Replacements in a minibinder against mouse Testis-expressed protein 30

The target is Testis-expressed protein 30 from Mus musculus.

Target sequence: MSHTEVKLKIPFGNKLLDAVCLVPNKNIAYGIILTHGASGDMNLPHLMSLASHLASHGFFCLRFTCKGLNIVHRIKAYKAVLNYLKTSGEYKLAGVFLGGRSMGSRAAASVMCHTEPDDADDFVRGLICISYPLHHPKQQHKLRDEDLFRIKDPVLFVSGSADEMCEKNLLEKVAQKMQAPSKIHWIEKANHSMAVKGRSTNDVFKEINTQILFWIQEITEMDKK

Starting binder sequence: MTDDEAIEELERELREGRVEDPAAAIRRIFSEGISAAVQDRTERILRALGLTPDEIEIIWELV

Structure prediction before any mutation:
Amino acid sequence: MSHTEVKLKIPFGNKLLDAVCLVPNKNIAYGIILTHGASGDMNLPHLMSLASHLASHGFFCLRFTCKGLNIVHRIKAYKAVLNYLKTSGEYKLAGVFLGGRSMGSRAAASVMCHTEPDDADDFVRGLICISYPLHHPKQQHKLRDEDLFRIKDPVLFVSGSADEMCEKNLLEKVAQKMQAPSKIHWIEKANHSMAVKGRSTNDVFKEINTQILFWIQEITEMDKK
Amino acid sequence: MTDDEAIEELERELREGRVEDPAAAIRRIFSEGISAAVQDRTERILRALGLTPDEIEIIWELV
């Protein structure tokens, strides 16, 4: 086994958040936090697949569940998970990437906005947005982009070119205006759930996971220099 | 209105086919918010009505 699985409960007010860590068997320096969208939980097949892929390449991976449709609540939960990792001391991470799919990526983006870039806190190293829900279907005049313009650390978007909640040209325009270094990888013909007619689910996951791993490695390789 | 009564009303409206916007119906019937338990039960109803995983995820993002 290239890693071990650790189940834990993270304090959040008077509740406990369910989380699972994949801990590489080698020395670790960087981690990734991942969470689900408006439905589902930390055990969504893609989140499990991505976490396993990253852990097999030496990255600590934490997935967590926060049920609910209130974005403010989801942001608070995400912050609690981040603080847990910052203060734990158990894994001695040099930094983490924040990530999630759909609503979870919105929560992660908002957490990035509260990280102080000149505060000497370089613990958060970047943001990974899977199927970022830029707008409601057919309501392309109201973009959920305010937090994106406030981010200064690198951002990766992995989005379906047929996603009804993220029109391709609009996300490209947003990314061009962002002060953060940003990259978009389009999954051709994928919808919001990353389904593509004629491609298996695992084939699509493999493409997404490969792009995420490559991007993380580029950023962490630069840190070694 | 109890959660059971609200879910029964929602299921009736959806099965009768007069709801053009399931997210709006959910927001109206559960105007004070939706617990995780209600969300799970509602999702099972949506699946039983034949909505795809993608359609259901989008509905929740709109609620």
């Amino acid at each position: 086994m290239s890693h071990t699985e650790v189940k834990l409960k993270i304090p959040f007010g008077n509740k406990l958040l369910d989380a699972v860590c994949l801990v590489p068997n080698k020395n670790i320096a960087y981690g990734i936090i991942l969470t689900h969208g408006a439905s589902g939980d930390m055990n969504l097949p893609h989140l499990m697949s991505l976490a396993s892929h990253l852990a097999s390449h030496g990255f600590f991976c934490l997935r967590f569940t926060c049920k609910g449709l209130n974005i403010v609540h989801r942001i608070k939960a995400y912050k609690a998970v981040l603080n847990y990792l910052k203060t734990s001391g158990e894994y001695k991470l040099a930094g983490v990437f924040l990530g999630g799919r759909s609503m979870g990526s919105r929560a992660a983006a908002s957490v990035m906005c509260h990280t102080e870039p000149d505060d000497a806190d370089d613990f958060v190293r970047g943001l990974i947005c899977i199927s970022y829900p830029l707008h409601h279907p057919k309501q392309q005049h109201k973009l959920r982009d305010e937090d994106l313009f406030r981010i200064k650390d690198p951002v990766l978007f992995v989005s379906g070119s047929a996603d009804e909640m993220c029109e391709k040209n609009l996300l490209e325009k947003v990314a061009q205006k962002m002060q953060a270094p940003s990259k978009i990888h389009w999954i051709e013909k994928a919808n919001h759930s990353m389904a593509v007619k004629g491609r298996s689910t695992n084939d699509v996951f493999k493409e997404i996971n490969t792009q995420i791993l490559f991007w993380i490695q580029e950023i962490t390789e630069m840190d070694k220099k | 209105m109890t959660d059971d009564e609200a879910i029964e009303e929602l299921e009736r409206e959806l099965r009768e086919g007069r709801v053009e916007d399931p997210a709006a119906a959910i927001r109206r019937i559960f105007s004070e918010g939706i617990s995780a338990a209600v969300q799970d039960r509602t999702e099972r109803i949506l699946r039983a009505l034949g909505l795809t995983p993608d359609e259901i995820e989008i509905i929740w993002e709109l609620v």

All structures and binding outcomes here come from computation rather than experiment.

The first variant changes the binder's I to N at position 58 and E to Q at position 61, and is predicted to bind far worse. Originally, binder I58 rests against target P137, M165 and H192, while binder E61 hydrogen-bonds to target S102 and the backbone of A38 and M103. The variant cannot be placed reliably, so its contacts are unknown.

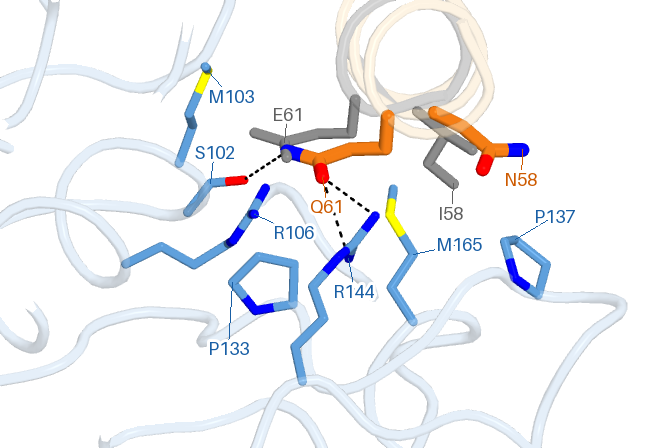
I to N at position 58 and E to Q at position 61 near target S102, P137 and M165, with old side chains gray, new ones orange and target residues blue. Dashes in these pictures mark polar contacts in a single prediction; the discussion ignores those that don't recur across predictions.

Replacing E with Y at position 61 alone is expected to hurt. Tyrosine hydrogen-bonds to target R106 and R144 but gives up the bonds to A38, S102 and M103. This suggests that a carboxylate, which readily accepts bonds from backbone amides and hydroxyls, fits this site better than a bulky ring.

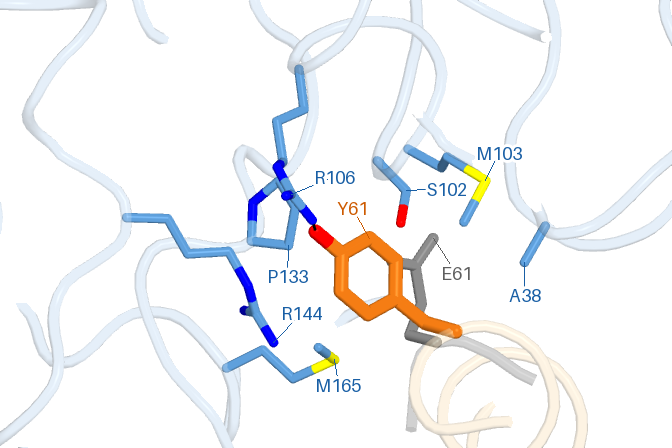
E to Y at position 61 near target S102, R106 and R144.

Together, A to Q at position 36, E to D at position 57 and W to Y at position 60 rank far worse. Beforehand, binder A36 touches target K67, binder E57 forms a salt bridge with target R101, and binder W60 lies against target A38, S39 and L69. The shorter aspartate might miss that bridge, but no dependable model of the complex emerges to show it.

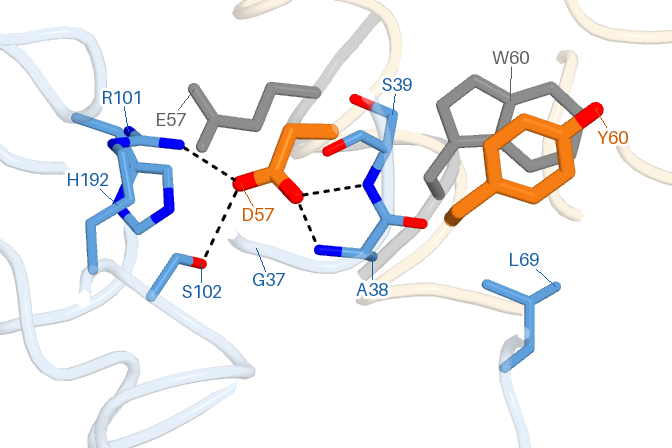
E to D at position 57 and W to Y at position 60 near target L69 and R101.

Changing L to S at position 62 is predicted to be beneficial, giving a new best design so far. Leucine contacts target H136 and P137, whereas serine keeps only H136. Binder I34 now reaches target L69, and binder I58 reaches target E164, so the smaller side chain may let the binder settle more closely.

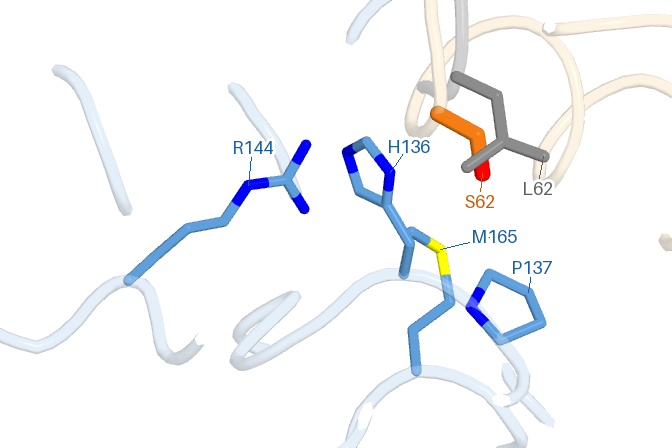
L to S at position 62 near target H136 and P137.

The replacement of E with N at position 43 is predicted to be neutral and is not kept. The glutamate only grazes target S39 and the asparagine has no steady partner, so little seems to be at stake here in this design.

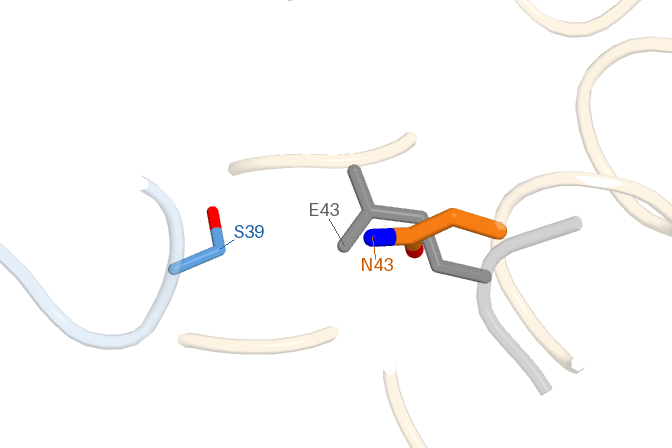
E to N at position 43 near target S39.

With S to P at position 31 and W to M at position 60, the design ranks about the same, and neither is retained. Binder position 31 makes no lasting target contact. Methionine preserves tryptophan's packing against target L69 but leaves target S39, which gains a hydrogen bond from binder E43, perhaps in compensation.

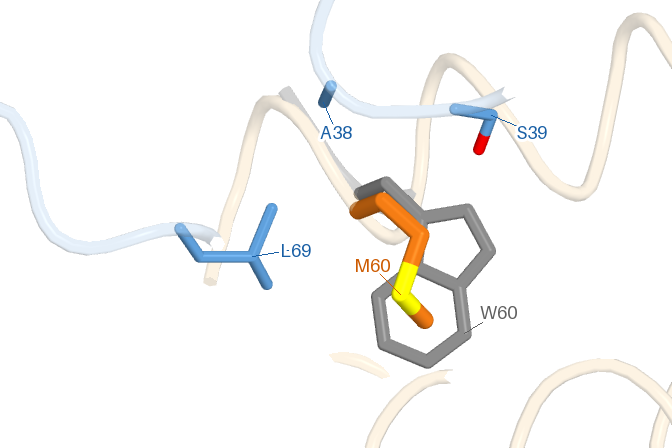
W to M at position 60 near target S39 and L69.

Combining P to L at position 53, E to S at position 61 and S to T at position 62 is predicted to be highly damaging. Binder S61 still bonds to target S102 but no longer to the backbone of A38 and M103, a plausible cause. Binder T62 adds contact with target P137, and position 53 has no steady contact, but their shares cannot be separated.

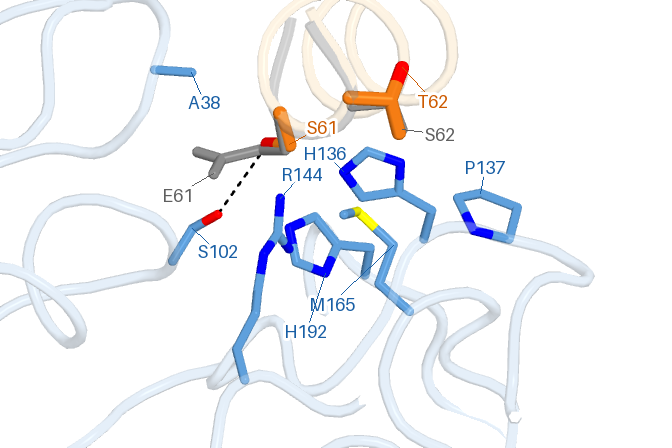
E to S at position 61 and S to T at position 62 near target A38, S102 and P137.

A variant with V to S at position 19 and I to V at position 59 is predicted to bind worse. Neither position engages the target, yet binder I58 loses target E164 and binder S62 loses target H136. Trimming hydrophobic side chains may disturb the binder's own packing.

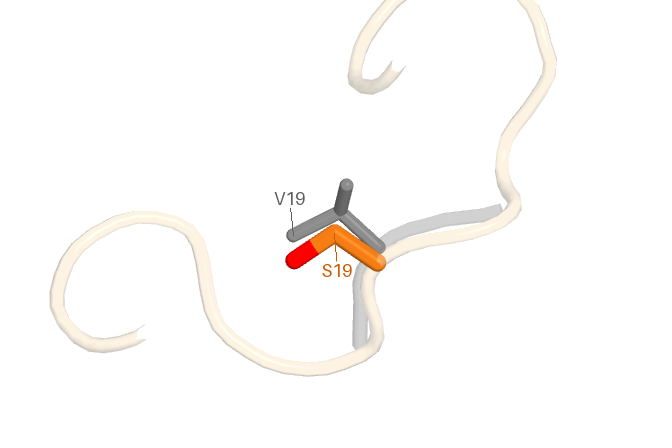
V to S at position 19, with no target residue nearby.

Making A to L at position 25, T to A at position 42 and W to M at position 60 is expected to help, and all three are carried forward. Again, methionine holds target L69 while binder E43 bonds to target S39. Since the earlier methionine variant is neutral, positions 25 and 42 may contribute through the binder's fold, although neither contacts the target or is tested alone.

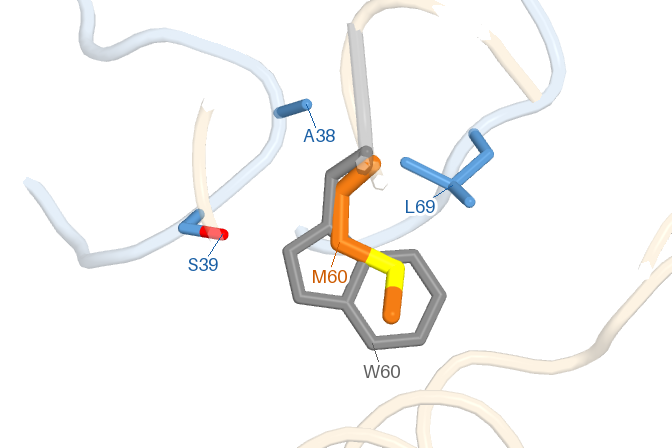
W to M at position 60 near target A38, S39 and L69.

Pairing G to D at position 17 with S to L at position 62 ranks far worse. Leucine regains target P137, but binder E61 loses target A38 and binder E57 loses a hydrogen bond to target S193. Bulk at position 62 may shift the helix, though an indirect effect of loop position 17 remains possible.

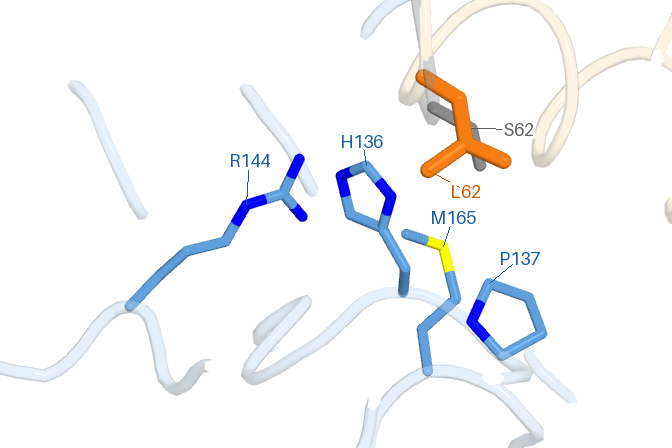
S to L at position 62 near target H136 and P137.

On its own, E to N at position 61 is predicted to be strongly deleterious. Asparagine retains the bond to target S102 but not those to the backbone of A38 and M103, and binder E57 loses its salt bridge with target R101. Glutamate's reach and charge appear to anchor this whole stretch of helix.

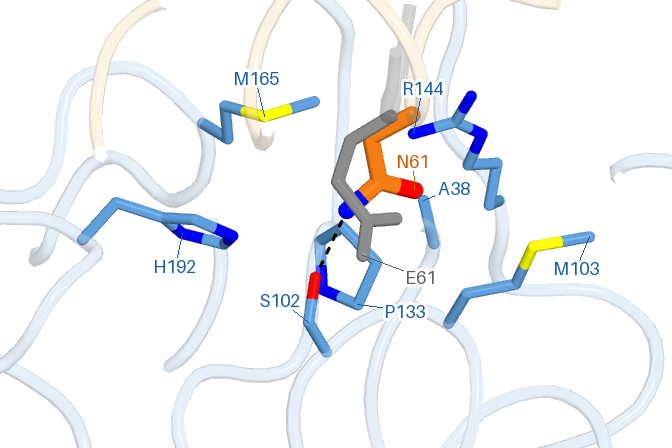
E to N at position 61 near target A38, S102 and M103.

The variant carrying E to R at position 13 and D to G at position 54 ranks slightly better and becomes the best design so far. Position 13 has no steady target contact, and glycine merely brushes target S193, to which aspartate hydrogen-bonds. Removing negative charge near target E164 might help, but the contacts do not explain the gain.

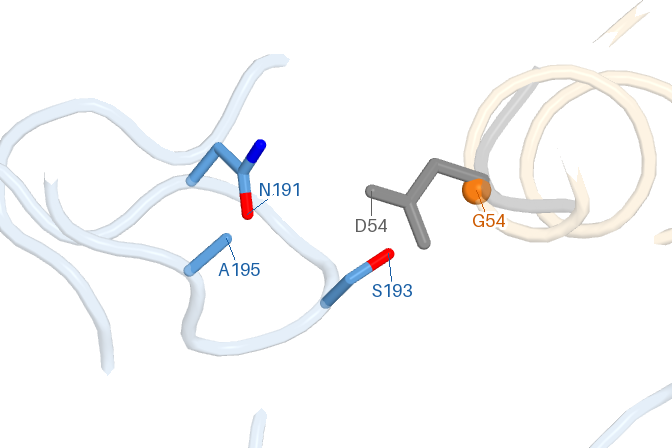
D to G at position 54 near target N191 and S193.

Introducing I to L at position 26, L to F at position 49 and E to H at position 61 is expected to hurt greatly. Of these, only position 61 contacts the target. Histidine bonds to target R144 but, like tyrosine, forfeits the hydrogen bonds to A38, S102 and M103, which is probably the main cost.

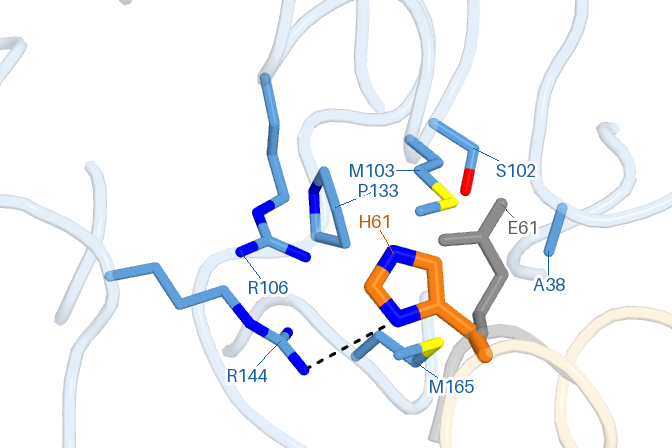
E to H at position 61 near target A38, M103 and R144.

Far worse binding is predicted for D to V at position 40 with M to N at position 60. Valine drops a marginal contact with target K67. Asparagine bonds to target S39 and still meets L69, but a polar amide is likely a poorer partner for that leucine. Binder I34 also loses target L69.

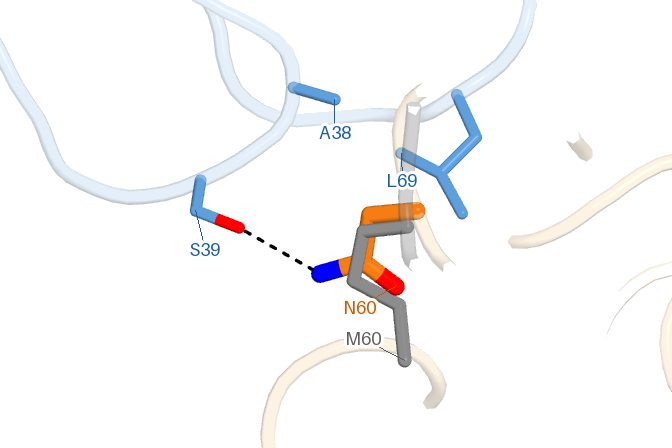
M to N at position 60 near target S39 and L69.

The pair L to F at position 14 and R to E at position 41 ranks worse. Neither position contacts the target steadily, so the cause is unclear, although binder I34 slips away from target L69 and binder S62 from target H136.

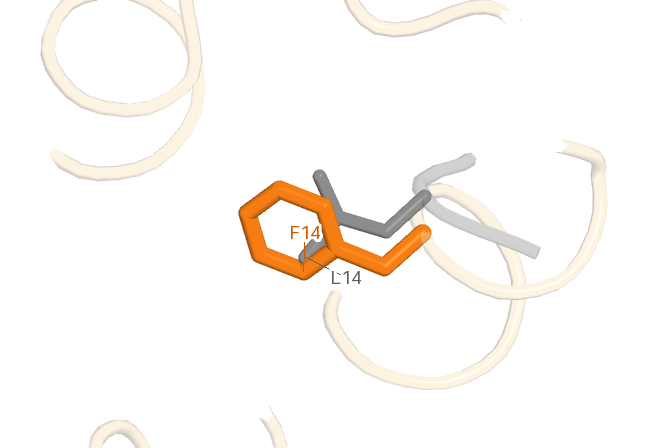
L to F at position 14, with no target residue nearby.

Changing E to I at position 57 and V to A at position 63 is predicted to be severely damaging. Isoleucine cannot supply the salt bridge to target R101 or the hydrogen bond to target S193. Alanine scarcely reaches target L69, which binder M60 also leaves. Both the polar and the hydrophobic losses could matter.

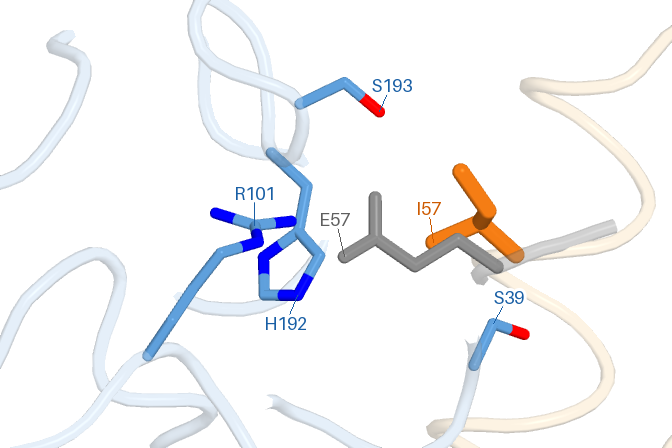
E to I at position 57 near target R101, H192 and S193.

With A to E at position 36 and S to Y at position 62, the design is predicted to bind worse. Binder position 36 still touches target K67, and tyrosine adds hydrogen bonds to target R144 and the backbone of H135 and H136. However, binder E57 loses target H192 and S193, and binder E61 its bond to target A38, suggesting that the ring gains contacts at its neighbours' expense.

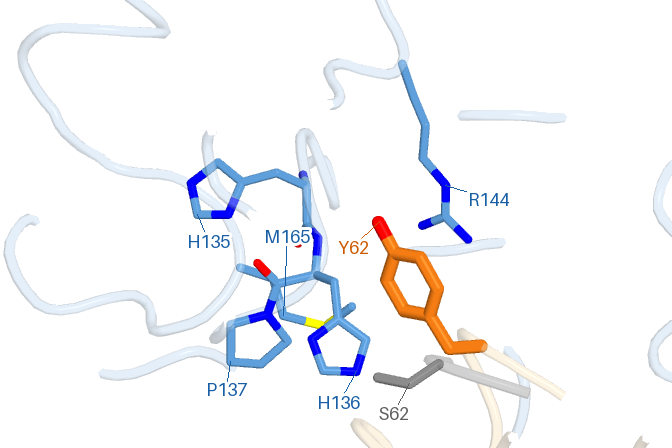
S to Y at position 62 near target H135, H136 and R144.

A variant with R to Q at position 27, I to L at position 34 and I to M at position 58 probably ranks worse. Binder Q27 loses a faint contact with target H136, and binder L34 misses target L69. Methionine keeps target M165 and H192 but not P137 or E164, hinting that branched isoleucine fills this patch better.

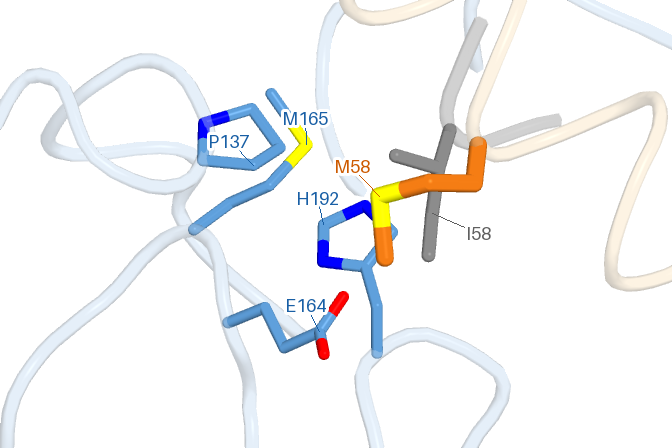
I to M at position 58 near target P137, M165 and H192.

Combining M to W at position 60 with E to N at position 61 is predicted to be deleterious. Tryptophan covers target L69 as methionine does, while asparagine again lacks the bonds to the backbone of target A38 and M103, the likelier cause.

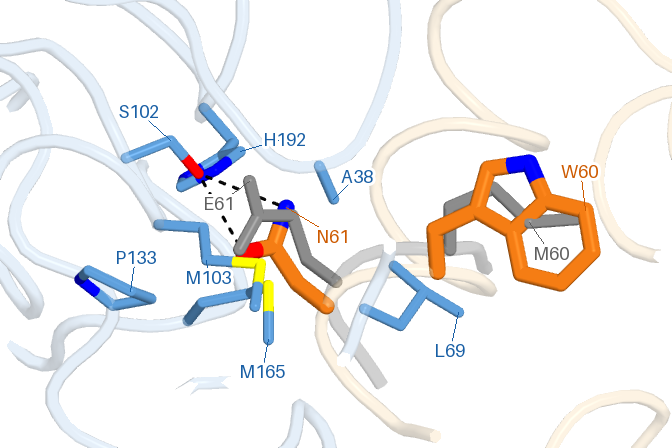
M to W at position 60 and E to N at position 61 near target A38, L69 and M103.

The best design overall has this sequence: MTDDEAIEELERRLREGRVEDPAALIRRIFSEGISAAVQDRAERILRALGLTPGEIEIIMESV

It ranks far better than the start, and its interface is modelled with confidence. It carries E to R at position 13, A to L at position 25, T to A at position 42, D to G at position 54, W to M at position 60 and L to S at position 62.

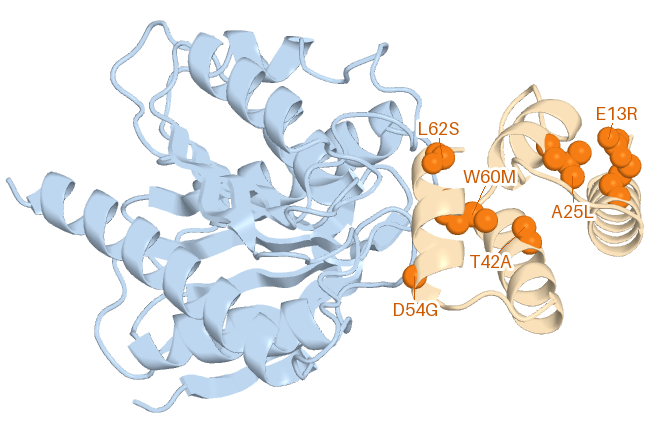
The final complex, with the target pale blue, the binder pale orange and side chains that differ from the start as orange spheres.

The predictions favor an interface built on the binder's fourth helix. The clearest preference is for E61, bonded to target S102 and the backbone of A38 and M103. Every variant that replaces it ranks worse, including tyrosine and asparagine alone. Small, polar S62 is preferred beside target H136. Less directly, combined replacements support binder E57 against target R101, branched hydrophobic I58 against target P137, M165 and H192, and methionine or tryptophan at position 60 against target L69.

Binder I34, Q39 and V63 complete the packing around target L69, while binder A36 meets target K67 and binder E43 bonds to target S39. The predictions argue against removing the glutamates at positions 57 and 61, placing a small polar residue at position 60, or adding bulk at position 62, even when new contacts appear.